Student: An arginine on one of the target's helices stands out, making the only salt bridge to the starting nanobody. The target is a DUF5069 domain-containing protein from a Chloroflexota bacterium.

Target: MSQPPIERPFRPRARDVTVDGVPWIARMSDKAKAFAGGYIDEYIYPCPIDRRVLAQLQLSSEDFIQLAVEAASDEQLAEDVRSHVAELRKAQVA

Starting binder: QVQLQESGGGLVQPGGSLRLSCAASGTTLNLINLGWYRQAPGKERELVASIFADVIINYAESVEGRFTISRDNVKNTLYLQMNSLKPEDTAMYYCRDTFGGSWGQGTQVTVSS

Backbone model:
Amino acid sequence: MSQPPIERPFRPRARDVTVDGVPWIARMSDKAKAFAGGYIDEYIYPCPIDRRVLAQLQLSSEDFIQLAVEAASDEQLAEDVRSHVAELRKAQVA
Amino acid sequence: QVQLQESGGGLVQPGGSLRLSCAASGTTLNLINLGWYRQAPGKERELVASIFADVIINYAESVEGRFTISRDNVKNTLYLQMNSLKPEDTAMYYCRDTFGGSWGQGTQVTVSS
Repeated sequence: MSQPPIERPFRPRARDVTVDGVPWIARMSDKAKAFAGGYIDEYIYPCPIDRRVLAQLQLSSEDFIQLAVEAASDEQLAEDVRSHVAELRKAQVA
Repeated sequence: QVQLQESGGGLVQPGGSLRLSCAASGTTLNLINLGWYRQAPGKERELVASIFADVIINYAESVEGRFTISRDNVKNTLYLQMNSLKPEDTAMYYCRDTFGGSWGQGTQVTVSS
């Protein structure tokens, strides 16, 4: 008997999910991991909204895949994003 | 360091409107996660509206449909348009740079007959 088809197609978390006060990154992380893993199905990474978020974070779509894959939790991902923004702001002042 | 300054508060009758402004100065790049909060006397400060990456907007249930958050990136100014004001909207209103943790000094909104 061949493996049955995937019973639950990929579905990223909803647009309104936040992690520690950071919107969108839960959804974008789900898509980034699915893109890297080849199972993103009908969803797009980076979609137009992802591109705007990434541009403002000054992260490439590949940089964010790395963050998403390496984060041990959503909370760690949110902290990594906050730290990245803090570093950008320090470079701006220096 | 981002510096935030609110304006536009005042005394208004129920059903009236106000537009709050929050001018950002200093290091204004990467102001990706901005919000309006309010605090009534004796209550905790609560989120009213937020805007993330200029495209992802959230509202507290109590203000949805009546308040509109927006941002002018050219002026580095965050706005809160408040329509159909009710006495329960009376509070000190603050803008916040959520990532940097910065708050403005606040602007008082008083809705009274």

Tutor: That is target Arg89, paired with binder Asp97. All structures here are computed, so every binding effect is a prediction. Mutations are always in the nanobody, numbered sequentially rather than by an antibody scheme.

Student: Estimate what asparagine 33 to histidine, with glycine 100 to arginine, does to binding.

Tutor: It likely impairs it. His33 rests on target Pro23 but gives up Asn33's hydrogen bond to the backbone of target Gly21, and Arg100 finds no stable partner. The starting binder remains the working design.

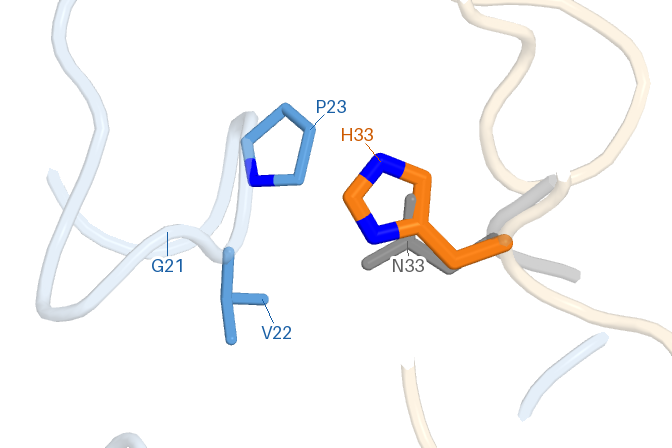
Asparagine 33 to histidine near target Gly21 and Pro23, with the old side chain gray, the new orange and the target blue. These views use one predicted model apiece and draw its polar contacts as dashes; some don't hold up in repeat predictions, and the text doesn't count them.

Student: True or false: alanine 53 to phenylalanine, with glycine 100 to aspartate, would outperform the working design.

Tutor: False, it is predicted to underperform badly. Phe53 reaches beyond target Val53 to Gln56 and Leu57, but binder Asn30 loses its hold on target Leu88 and Arg89, which Asp100 only grazes. The larger ring may displace the neighboring loop.

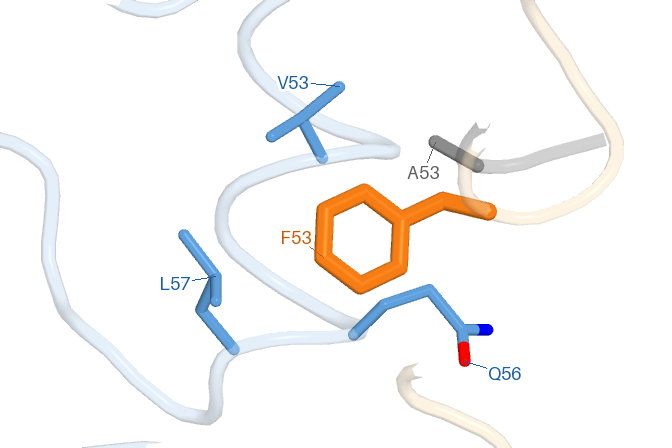
Alanine 53 to phenylalanine beside target Val53, Gln56 and Leu57.

Student: How would you describe the impact of isoleucine 56 to threonine plus phenylalanine 99 to leucine?

Tutor: Strongly negative, most likely. Ile56 lies against target Trp24 and Ile49, whereas threonine hardly reaches the surface. Phe99, in CDR3, fits among target Val22, Val81, Arg82 and Val85; leucine keeps only Val22 and Val85. Both plausibly bury less nonpolar surface.

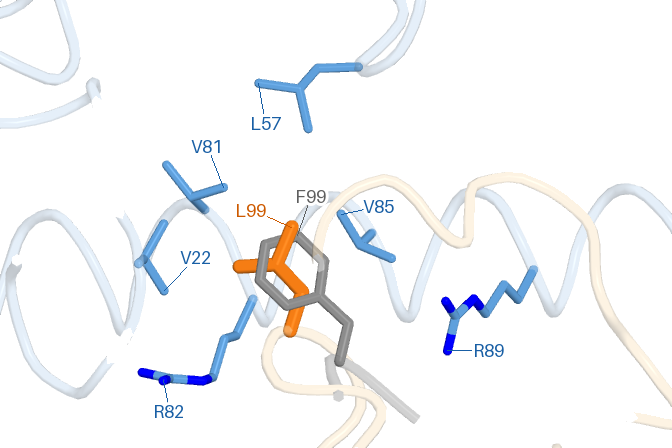
Phenylalanine 99 to leucine among target Val22, Val81, Arg82 and Val85.

Student: Say what asparagine 30 to valine and aspartate 97 to tryptophan do to the interaction.

Tutor: They are expected to loosen it greatly, and no reliable pose emerges. Valine cannot make Asn30's side-chain hydrogen bond to the target Gln56 backbone, and tryptophan cannot form the Arg89 salt bridge, but the blame can't be apportioned.

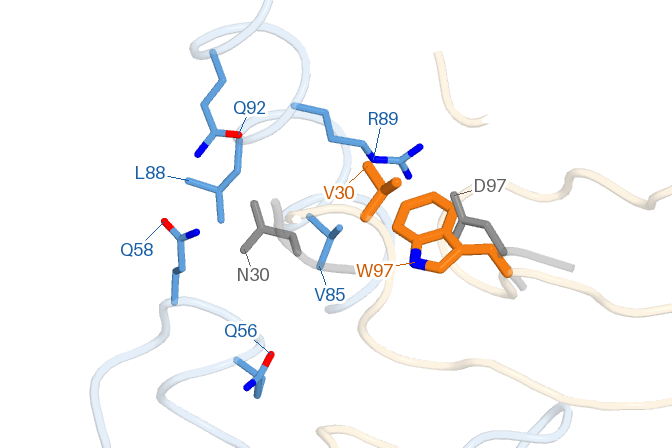
Asparagine 30 to valine and aspartate 97 to tryptophan near target Gln56 and Arg89.

Student: Suppose phenylalanine 52 to leucine and phenylalanine 99 to isoleucine were present. Would this be a poorer binder?

Tutor: Yes, a much poorer one, by prediction. Phe52, in CDR2, covers target Val22, Pro23, Trp24 and Val53; leucine retains only Pro23 and Val53. Ile99 gains a backbone hydrogen bond to target Arg82 but loses Val81. Smaller side chains seem to underfill these spots.

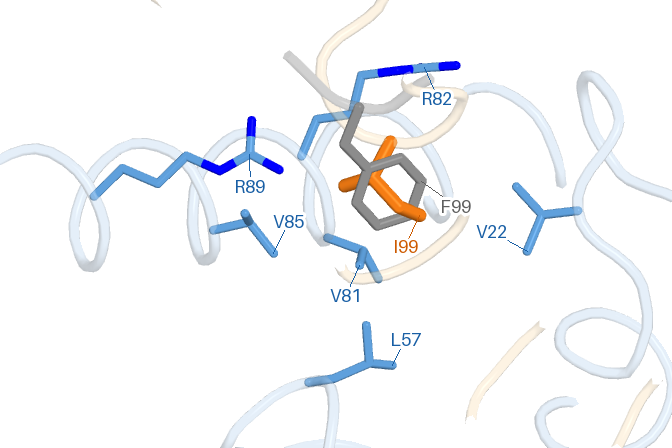
Phenylalanine 99 to isoleucine near target Val81, Arg82 and Val85.

Student: Estimate the effect of valine 55 to isoleucine with phenylalanine 99 to glutamate.

Tutor: Binding likely suffers severely, with no dependable pose. Val55's contact is with target Arg52, and isoleucine is a modest change. A charge among the target valines around Phe99 is the likelier problem.

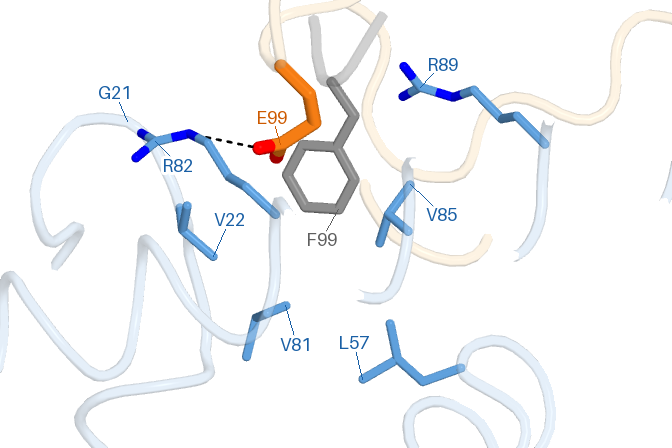
Phenylalanine 99 to glutamate near target Val22, Val81 and Val85.

Student: True or false: leucine 29 to serine, with asparagine 30 to leucine, would beat the working design.

Tutor: True, it is predicted to. In CDR1, Ser29 hydrogen-bonds to target Gln92, which leucine merely leans on. Leu30 gives up the bond to target Gln56 but packs against Leu88 and Arg89, keeping the backbone bond to Arg89. Each side chain seems better matched to its neighbors, and this becomes the working design.

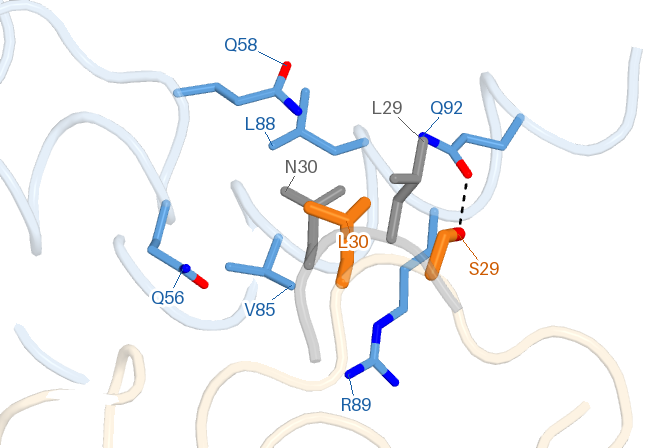
Asparagine 30 to leucine and leucine 29 to serine beside target Leu88, Arg89 and Gln92.

Student: What is the impact of phenylalanine 52 to methionine plus phenylalanine 99 to tryptophan?

Tutor: Very negative, most likely. Met52 loses target Val22 and Trp24, as leucine does. Trp99 trades target Arg82 for Leu57, and binder Asn33 loses its bond to target Gly21. This step alone cannot separate the two mutations.

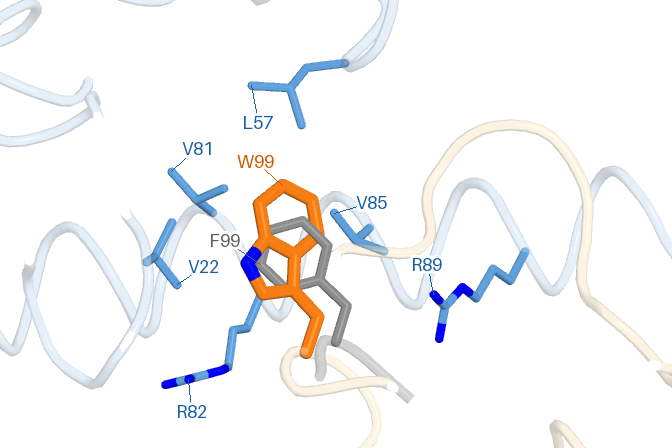
Phenylalanine 99 to tryptophan near target Val22, Leu57 and Val85.

Student: Say what asparagine 33 to tyrosine and asparagine 58 to methionine do.

Tutor: They tighten the modeled interaction, and both carry forward. Tyr33 keeps the hydrogen bond to target Gly21, unlike histidine, while packing on Gly21 and Pro23. Met58 settles on target Thr18 and Pro23, which asparagine only brushes. Fuller coverage of this loop probably helps, although binder Phe52 loses target Trp24.

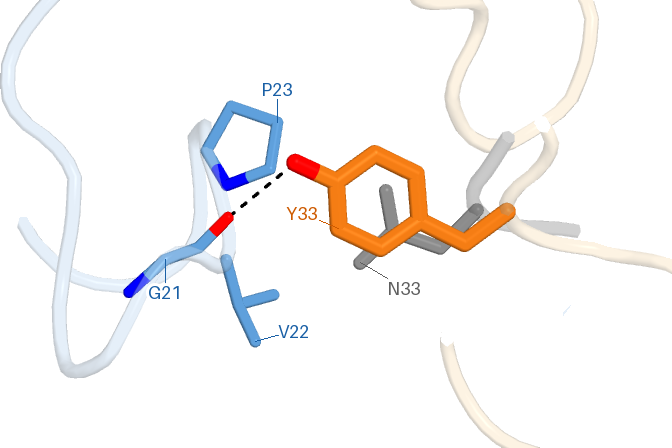
Asparagine 33 to tyrosine beside target Gly21, Val22 and Pro23.

Student: Suppose we had alanine 53 to proline and isoleucine 56 to lysine. A poorer binder?

Tutor: Yes, predicted to be far poorer, without a trustworthy pose. Proline may distort CDR2 where alanine meets target Val53 and Gln56, and lysine brings charge to a nonpolar contact with target Pro23 and Trp24.

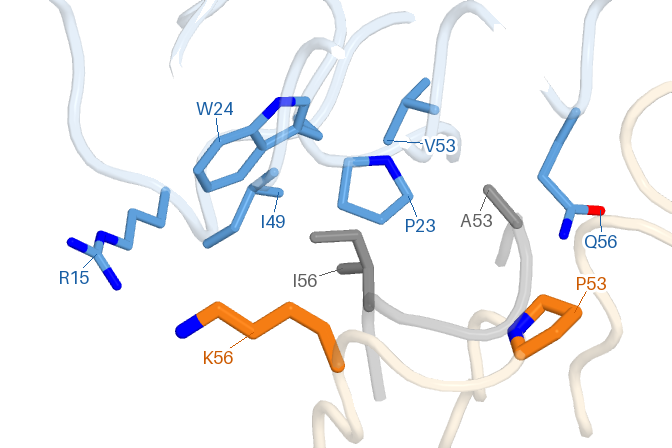
Isoleucine 56 to lysine and alanine 53 to proline near target Trp24 and Val53.

Student: Estimate how valine 55 to histidine, with phenylalanine 99 to methionine, affects binding.

Tutor: It likely impairs it greatly. His55 keeps valine's contacts with target Ile49 and Arg52. Met99 adds a backbone bond to target Arg82 but loses Val22 and Val81, suggesting that a flexible chain substitutes poorly for the ring.

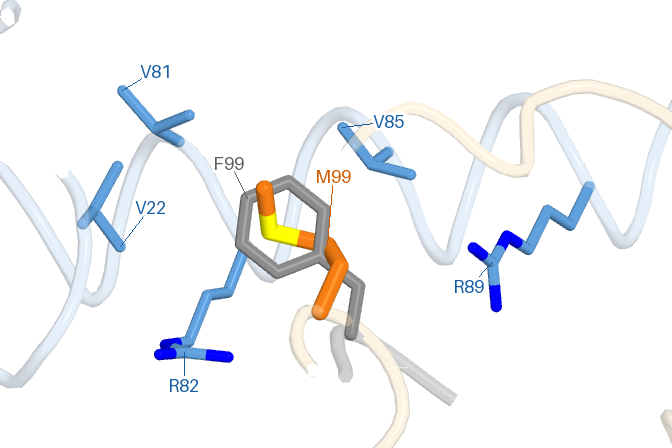
Phenylalanine 99 to methionine near target Val22, Val81 and Arg82.

Student: True or false: aspartate 54 to threonine, with phenylalanine 99 to histidine, would come out ahead.

Tutor: False, it is expected to fall far behind, and its pose is unresolved. Asp54 only skims target Arg52 and Gln56, so suspicion falls on histidine, a smaller, more polar ring facing the target valines.

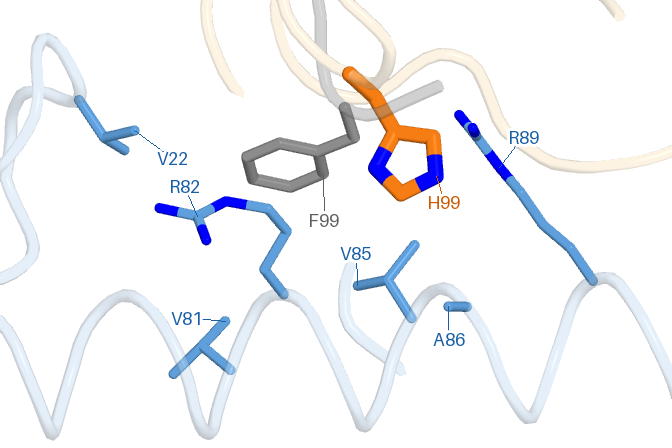
Phenylalanine 99 to histidine near target Val22, Val81 and Val85.

Student: How would you describe threonine 98 to isoleucine plus phenylalanine 99 to tryptophan?

Tutor: Positive, most likely, and both join the working design. Trp99 keeps target Val22, Arg82 and Val85, exchanges Val81 for Leu57, and adds a backbone bond to Arg82. Ile98, like threonine, scarcely meets the target, so contacts don't explain its role. The earlier loss with tryptophan may therefore reflect Met52, though the surrounding residues also differ.

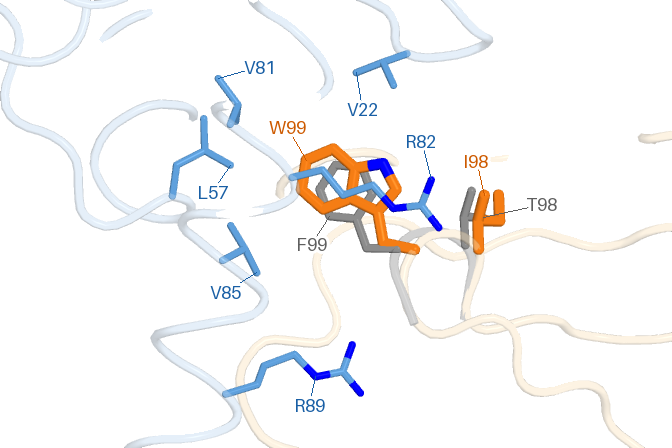
Phenylalanine 99 to tryptophan and threonine 98 to isoleucine near target Leu57, Arg82 and Val85.

Student: Say what leucine 30 to glutamine and tryptophan 99 to lysine do.

Tutor: They loosen the predicted interaction drastically. The binder adopts another pose, where neither new residue holds a lasting contact. Polar replacements apparently cannot sustain the packing around target Leu88 and Val85.

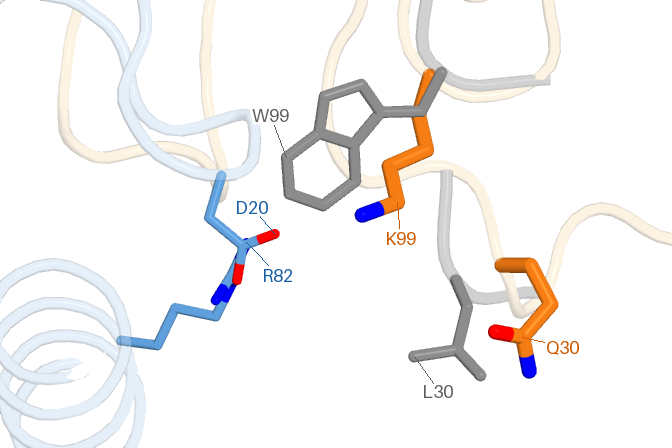
Tryptophan 99 to lysine and leucine 30 to glutamine near target Asp20 and Arg82, with the old binder overlaid on the new pose.

Student: Suppose phenylalanine 52 to isoleucine and isoleucine 56 to leucine were present. Would it bind more poorly?

Tutor: Yes, much more poorly in the model. Ile52 loses target Val22 and Ile25 while gaining Trp24, and Leu56 leaves target Pro23 and Val53 for Arg15 and Ile49. The pose shifts and CDR1 sheds contacts, so shape seems to matter beyond hydrophobicity.

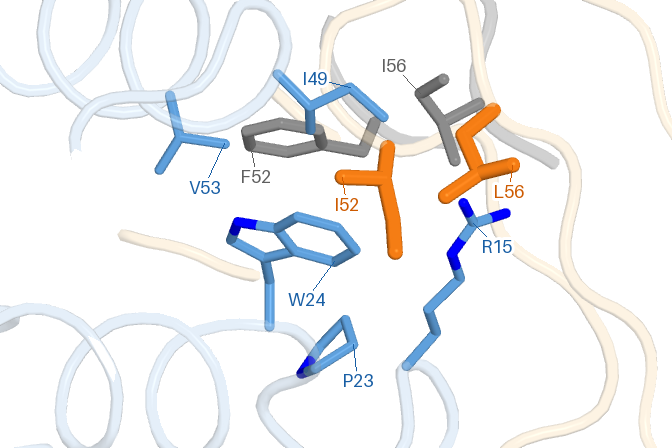
Phenylalanine 52 to isoleucine and isoleucine 56 to leucine near target Pro23 and Trp24, with the old binder overlaid on the new pose.

Student: Estimate the effect of serine 29 to lysine with leucine 30 to tyrosine.

Tutor: It likely maintains binding. Lys29 bonds to target Gln92 through a backbone hydrogen bond, and Tyr30 keeps target Leu88 and Arg89 while adding Gln58. This edge seems tolerant, and the working design stands.

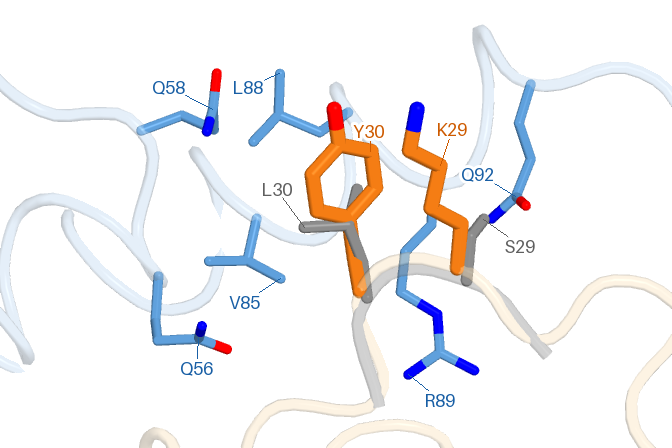
Leucine 30 to tyrosine and serine 29 to lysine near target Gln58, Leu88 and Gln92.

Student: Which design is best overall?

Tutor: The one carrying Ser29, Leu30, Tyr33, Met58, Ile98 and Trp99, predicted to bind far better than the start, with a confidently modeled interface.

Final binder: QVQLQESGGGLVQPGGSLRLSCAASGTTSLLIYLGWYRQAPGKERELVASIFADVIIMYAESVEGRFTISRDNVKNTLYLQMNSLKPEDTAMYYCRDIWGGSWGQGTQVTVSS

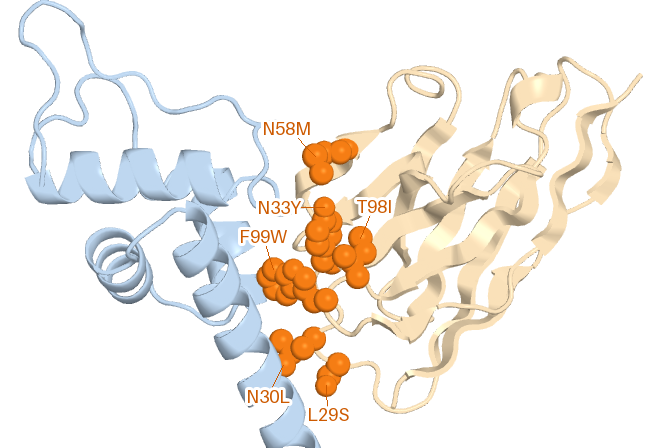
The final complex, with the target pale blue, the binder pale orange and the changed side chains as orange spheres.

Student: What does this target want from a binder?

Tutor: The predictions favor large hydrophobic rings at the center: tryptophan or phenylalanine at binder position 99, against target Val22, Arg82 and Val85, and Phe52 over target Val22 and Pro23. Binder Tyr33, Ile56 and Met58 cover more of that target loop, with Tyr33 bonding to Gly21. Position 30 suits leucine or tyrosine against target Leu88, position 29 a hydrogen bond to target Gln92, and Asp97 retains the Arg89 salt bridge.

They disfavor smaller or charged residues at binder position 99, nonaromatic ones at 52, polar ones at 56, and bulk or proline at 53. Since every step pairs two mutations, these single-position preferences remain inferences.